Mutating a minibinder against cytochrome c

The target is cytochrome c from Campylobacterota.

Target sequence: MAKKTVLVALMSSVILSAGVTYTKKDRIKDMQTMATAMQDIQNGFYYNNFDMIKVGAISLSNTIDRVEPPLEEIEEKDVMTRYVNNKVQITNRIKKKINRKIKTLLERFKSGDPTQAIQAYTKIARECMACHVQLRKW

Starting binder sequence: SDDDDDAAARALVASFASDASALIEELRNLPTTNHKRAGELAKRFKDALVDVVDKLQGVRNERLRLQLLLEVLQYYKQFMAIYVAKFMQN

This is the structural model for those sequences.
């Protein structure tokens, strides 16, 4: 009778996140990347080019998923926890709206409804502006 | 009448274009250190954009609606290109 000792390495799930910090520089670069992605999507509408829209939409979605609120500018004494939670909530809400509208954009364009696709894109543009207005420190 | 509705939609976008052009020009000339005014211009641009897009939702002429939305989005493209380049640094 052969006993196989299964060494279940209990995951020391201590994932050290040290050294992975989202900085103001990272946020500026991501905003520039998203601006380029928005331009590519808009040009895809002018050229009626789904591949261009899709590439831009993927870039936008991947980039917005990385964005974090501008927490490095928070003064320690000004109700740190409430301020952080508010900024995080606003950012997460905008990310979810943008990603939902990206899906709508791609579905409508693919189904041959460019008017509804451009309306979804316009709503993405509104959310981008809302983020800048609400979080203007970036 | 459909012609009257189309004329009203074109007038709406013309009014937006005038306002957006003024905001873009002020943003273009704004010193990069004036983040407060840049934020005020962004808010005004957002409010104008939201208003025109919402009103264009009611345009029944789908071809015209598409054309007008693309025209509006050219101003959005210009504004954001300048805003990001000048005020999203360091």
């Amino acid at each position: 009778m052969a006993k196989k000792t299964v060494l279940v390495a209990l995951m020391s799930s201590v994932i050290l996140s040290a050294g992975v910090t989202y900085t103001k520089k990272d946020r500026i670069k991501d905003m520039q990347t998203m601006a380029t992605a928005m331009q590519d999507i808009q040009n895809g509408f002018y050229y009626n080019n789904f591949d261009m829209i899709k590439v831009g939409a993927i870039s936008l979605s991947n980039t917005i998923d990385r964005v974090e609120p501008p927490l490095e500018e928070i003064e320690e004494k000004d109700v740190m926890t409430r301020y952080v939670n508010n900024k995080v909530q606003i950012t997460n809400r905008i990310k979810k709206k943008i990603n939902r509208k990206i899906k709508t954009l791609l579905e409508r364009f693919k189904s041959g409804d460019p008017t509804q696709a451009i309306q979804a894109y316009t709503k993405i543009a509104r959310e981008c502006m809302a983020c800048h207005v609400q979080l203007r420190k970036w | 009448s459909d012609d009257d509705d189309d004329a009203a939609a074109r007038a709406l976008v013309a009014s937006f274009a005038s306002d957006a052009s003024a905001l873009i020009e002020e943003l273009r000339n704004l010193p990069t250190t004036n983040h407060k005014r840049a934020g005020e211009l962004a808010k005004r641009f957002k409010d104008a954009l939201v208003d025109v897009v919402d009103k264009l939702q009611g345009v029944r002429n789908e071809r015209l609606r598409l054309q007008l939305l693309l025209e509006v989005l050219q101003y959005y493209k210009q504004f954001m290109a300048i805003y990001v380049a000048k005020f999203m640094q360091n």

All structures and effects on binding described here are computed by a prediction model, and none is measured in a laboratory.

The first round makes L73→V in the binder's third helix, which is predicted to impair binding severely. L73 rests against target I118, Y121 and T122 and has a backbone hydrogen bond to target Q42. With valine, the binder cannot be placed reliably on the target. The shorter, β-branched side chain probably fails to fill this space and suits a helix less well. The starting design remains the baseline.

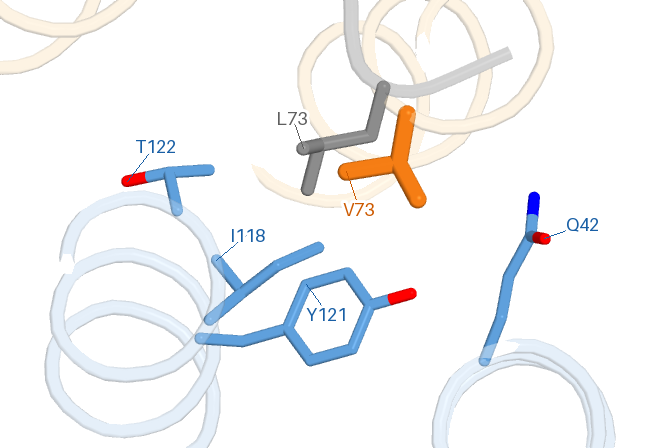
L73→V with target Q42, I118, Y121 and T122, showing the old side chain in gray, the new one in orange and target residues in blue. The close-ups each come from a single predicted structure, whose polar contacts are dashed; a bond that most other predictions lack is treated as absent in the text.

Next, L66→F + Y83→L, both in the third helix, is predicted to improve binding greatly. L66 touches only target I118, whereas phenylalanine also reaches target F45, P114 and T115, a largely nonpolar patch suited to a broad ring. At position 83, leucine keeps the contact with target H132 and adds W138. Binder H35 and A38 also meet W138, while binder L70 loses its backbone hydrogen bond to target Y46. This round cannot divide the credit between the mutations, and both enter the baseline.

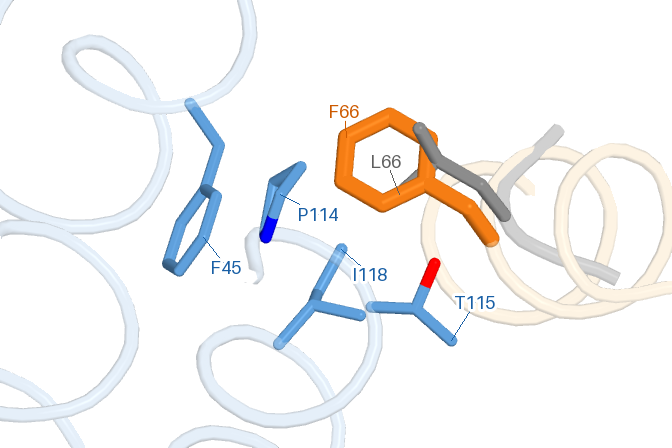
L66→F with target F45, P114, T115 and I118.

V84→S is computed to be unfavorable and is dropped. Valine, late in the third helix, leans on target Q32, but serine makes no lasting contact with the target. A small hydroxyl-bearing side chain seems a poor replacement for that nonpolar surface, even beside a polar residue.

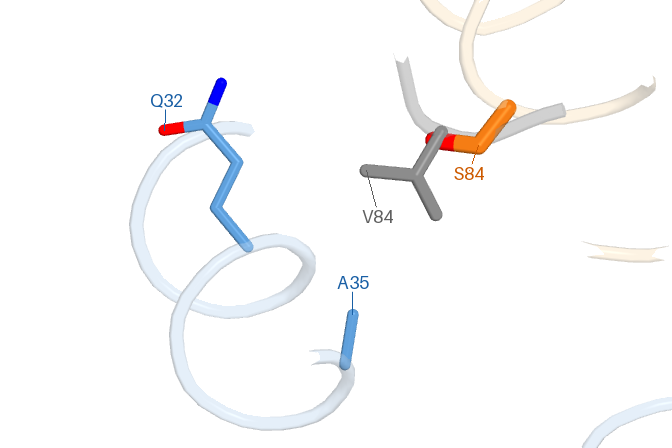
V84→S with target Q32 and A35.

In the second helix, L49→E is predicted to weaken binding drastically. Leucine lies against target R126, so glutamate might look like a salt-bridge partner, yet the variant has no dependable bound arrangement. One possible reason is that the position is partly buried, making a charge costly there. Leucine stays.

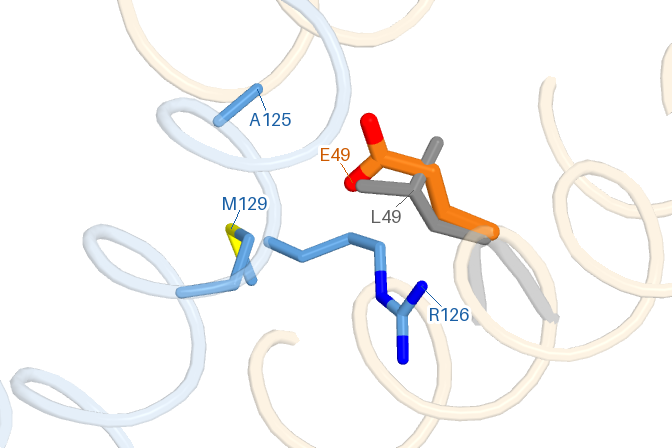
L49→E with target A125, R126 and M129, the variant laid onto the earlier design's pose.

K46→M, also in the second helix, is predicted to strengthen binding. Lysine touches target M129, A130 and V133; with methionine the binder shifts, and the side chain lies against target A125, R126 and M129. Binder D47 gains a salt bridge to R126, A42 meets M129 and L49 meets T122, while binder A38, K43 and F45 lose contacts. Methionine keeps a long, flexible chain without the charge, which plausibly suits a nonpolar surface next to an arginine. It joins the baseline.

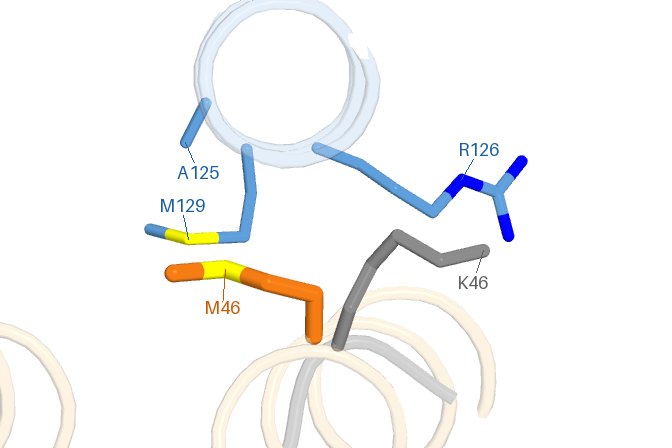
K46→M with target A125, R126 and M129, the old binder laid onto the new pose.

With F87→Y, at the end of the third helix, predicted binding is essentially unchanged. Phenylalanine only grazes target W138, and tyrosine makes fuller contact with it. That brings no evident benefit, so the baseline keeps F87.

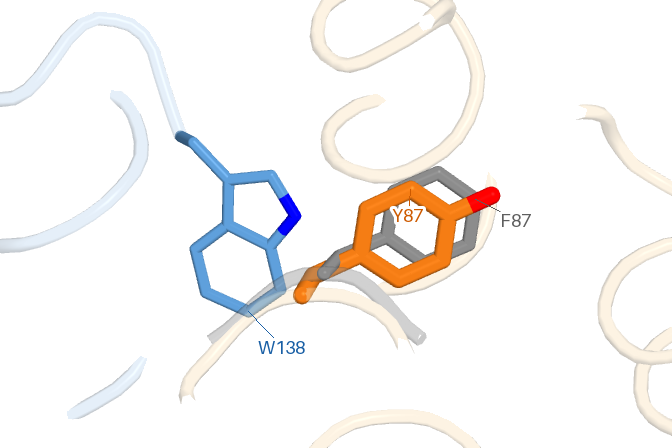
F87→Y with target W138.

N90→V, at the binder's C-terminus, is computed to be neutral. Asparagine brushes target K24, I28 and R136, while valine settles against I28. A nonpolar contact on a probably mobile tail seems to be worth little, and the mutation is not kept.

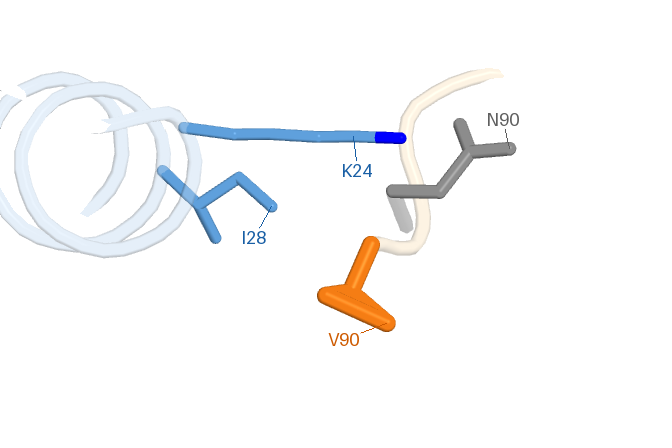
N90→V with target K24 and I28.

L83→Y, which restores the starting residue, is predicted to improve binding. In the current baseline, leucine touches target M129 and W138. Tyrosine keeps M129 and both contacts and hydrogen-bonds to target H132. Binder H35 moves from W138 to a hydrogen bond with target R136, and binder M88 trades W138 for target M31. A ring with a polar tip appears to suit the neighboring methionine and histidine, and Y83 is carried forward. This suggests that L66→F drove the earlier paired gain, although the binder has shifted since then.

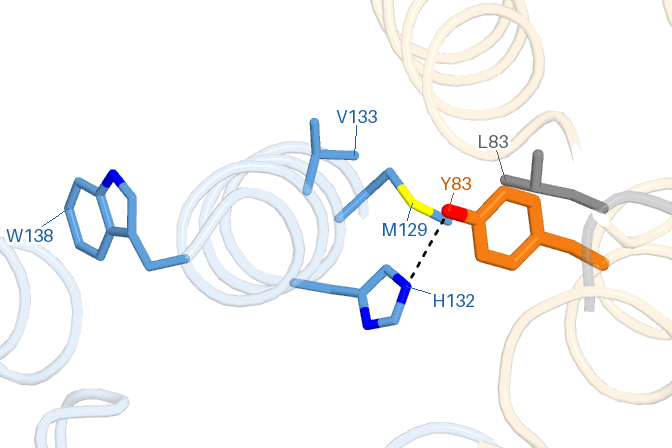
L83→Y with target M129, H132, V133 and W138.

The pair D47→G + V53→Y, in the second helix, is computed to be strongly unfavorable. Glycine gives up the salt bridge to target R126 and makes no stable contact. Valine fits against target I118, Q119 and T122, whereas tyrosine loses I118 and reaches K123. The binder shifts, and its H35, A42 and M46 all lose contacts. The missing charge, glycine's poor helix propensity or the bulky ring could each be responsible, and neither mutation is retained.

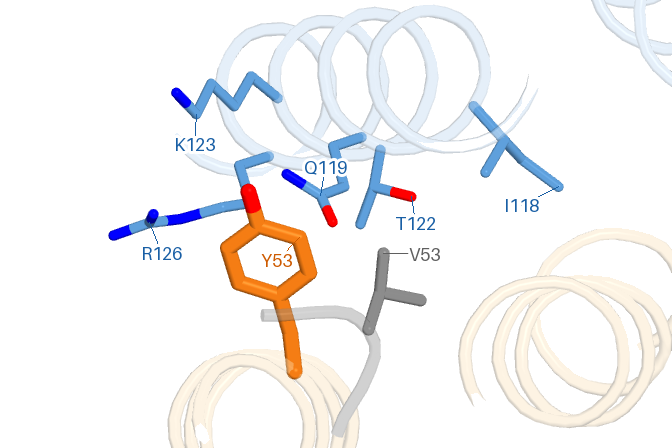
V53→Y with target I118, Q119, T122, K123 and R126.

D54→F leaves predicted binding about where it is. Aspartate, in the second helix, hydrogen-bonds to target Q119, which phenylalanine merely skims. The bond appears dispensable, perhaps because water competes for it, and the baseline stands.

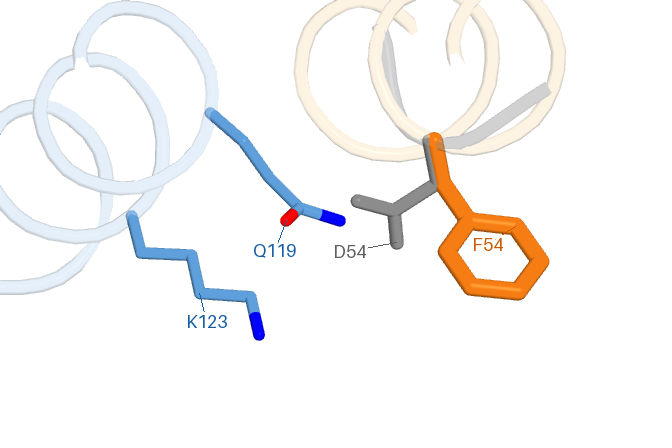
D54→F with target Q119 and K123.

N90→H makes no appreciable difference to predicted binding and is set aside. In this baseline, N90 hydrogen-bonds to target R136 through the backbone. Histidine does the same, as expected of an interaction that needs no particular side chain.

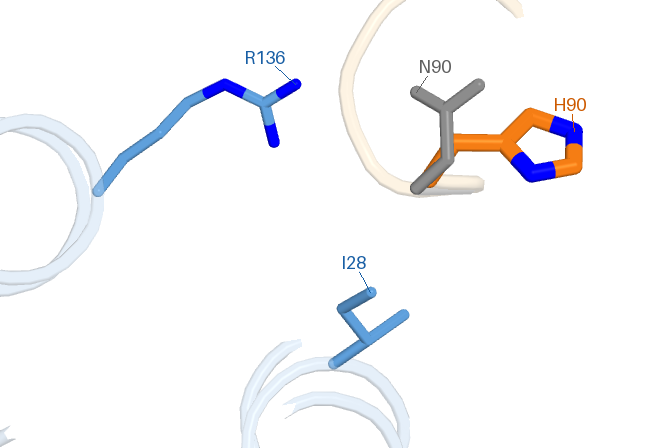
N90→H with target I28 and R136.

Together, D47→E + F87→Y are computed to be neutral. Glutamate preserves the salt bridge to target R126 despite its extra length. Residue 87 stays at the fringe, with phenylalanine grazing target H132 and tyrosine grazing both H132 and R136. Neither mutation is adopted.

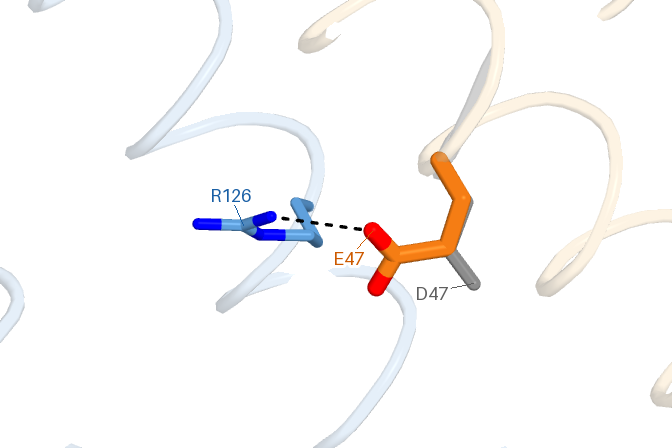
D47→E with target R126.

For H35→N + L70→I, binding is predicted to stay much the same. In the second helix, asparagine reproduces histidine's contact and hydrogen bond with target R136. In the third, isoleucine lies against target F45 and Y46 just as leucine does. Each seems to preserve the chemistry its partners need, and the baseline is unchanged.

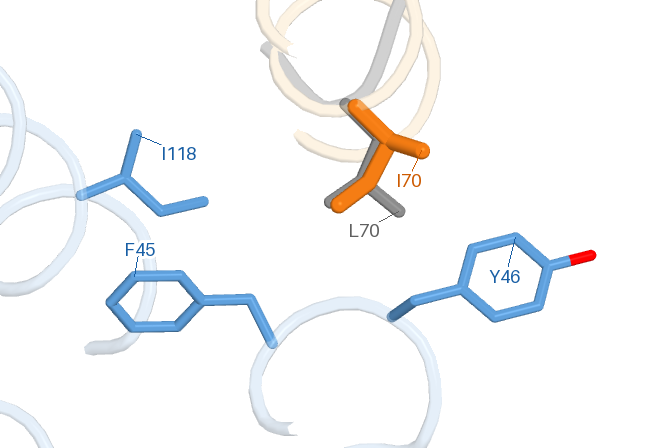
L70→I with target F45, Y46 and I118.

N90→Q is predicted neither to improve nor to impair binding. Like asparagine, glutamine makes the backbone hydrogen bond to target R136, further evidence that this side chain matters little. N90 remains.

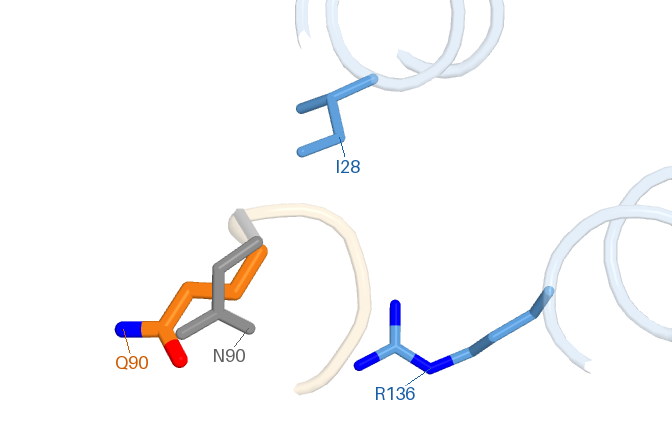
N90→Q with target I28 and R136.

L49→N + M88→H is predicted to weaken binding. Binder L49 now sits against target T122, which asparagine hardly reaches. M88, in the tail, touches target M31 and H132 and has a backbone hydrogen bond to Q32; histidine keeps only the M31 contact. Both mutations replace a nonpolar side chain with a polar one, and either could account for the loss. The first would fit the result with glutamate at position 49. Both are discarded.

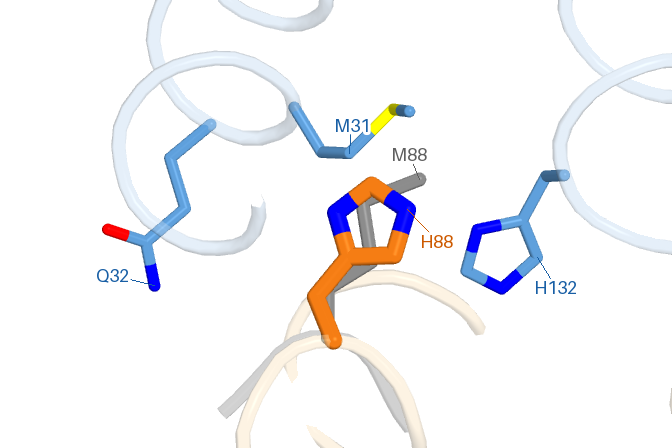
M88→H with target M31, Q32 and H132.

V50→N, in the second helix, is computed to have no clear effect. Valine contacts target T122, K123 and R126. Asparagine still rests on T122 and R126 and hydrogen-bonds to the backbone of T122 and K123. The new bonds may just repay the cost of removing water from the amide, and valine is kept.

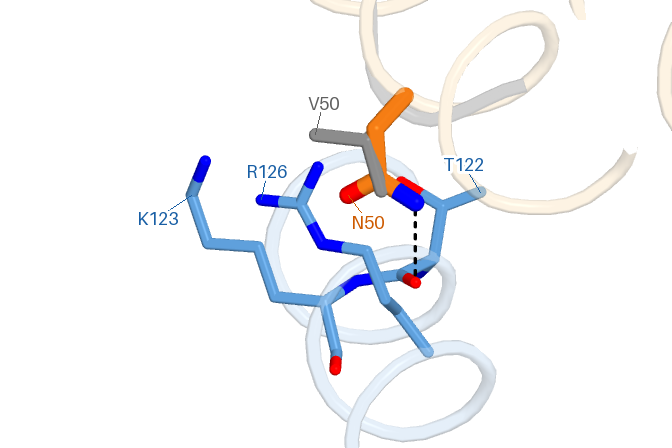
V50→N with target T122, K123 and R126.

The best design overall is therefore the baseline set by L83→Y. It differs from the start only by K46→M + L66→F, has a confidently modelled interface and is predicted to bind far more strongly.

Final binder sequence: SDDDDDAAARALVASFASDASALIEELRNLPTTNHKRAGELAKRFMDALVDVVDKLQGVRNERLRFQLLLEVLQYYKQFMAIYVAKFMQN

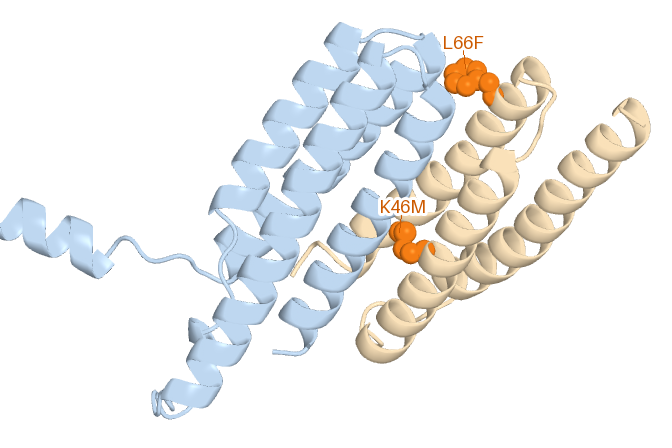
The final complex, with the target in pale blue, the binder in pale orange and the side chains that differ from the start as orange spheres.

The predictions favor a binder that lays nonpolar side chains from two helices along the target helix running from P114 to R136. They favor leucine at binder position 73 against target I118 and Y121, leucine at 49 against T122, and an uncharged methionine at 46 across A125, R126 and M129. Tyrosine is preferred to leucine at 83, where it can hydrogen-bond to target H132, and phenylalanine at 66 probably helps by covering target P114 and I118. Valine is preferred to serine at 84.

Judging only from paired mutations, it is also prudent to keep an acidic residue at binder position 47 for target R126, a compact nonpolar one at 53 and methionine at 88. Binder positions 50, 54, 87 and 90 tolerate the replacements tried, as do 35 and 70 when changed conservatively together, but none offers a predicted gain. Above all, the predictions argue against shortening binder L73 to valine, putting a negative charge at 49, or combining glycine at 47 with a bulky ring at 53.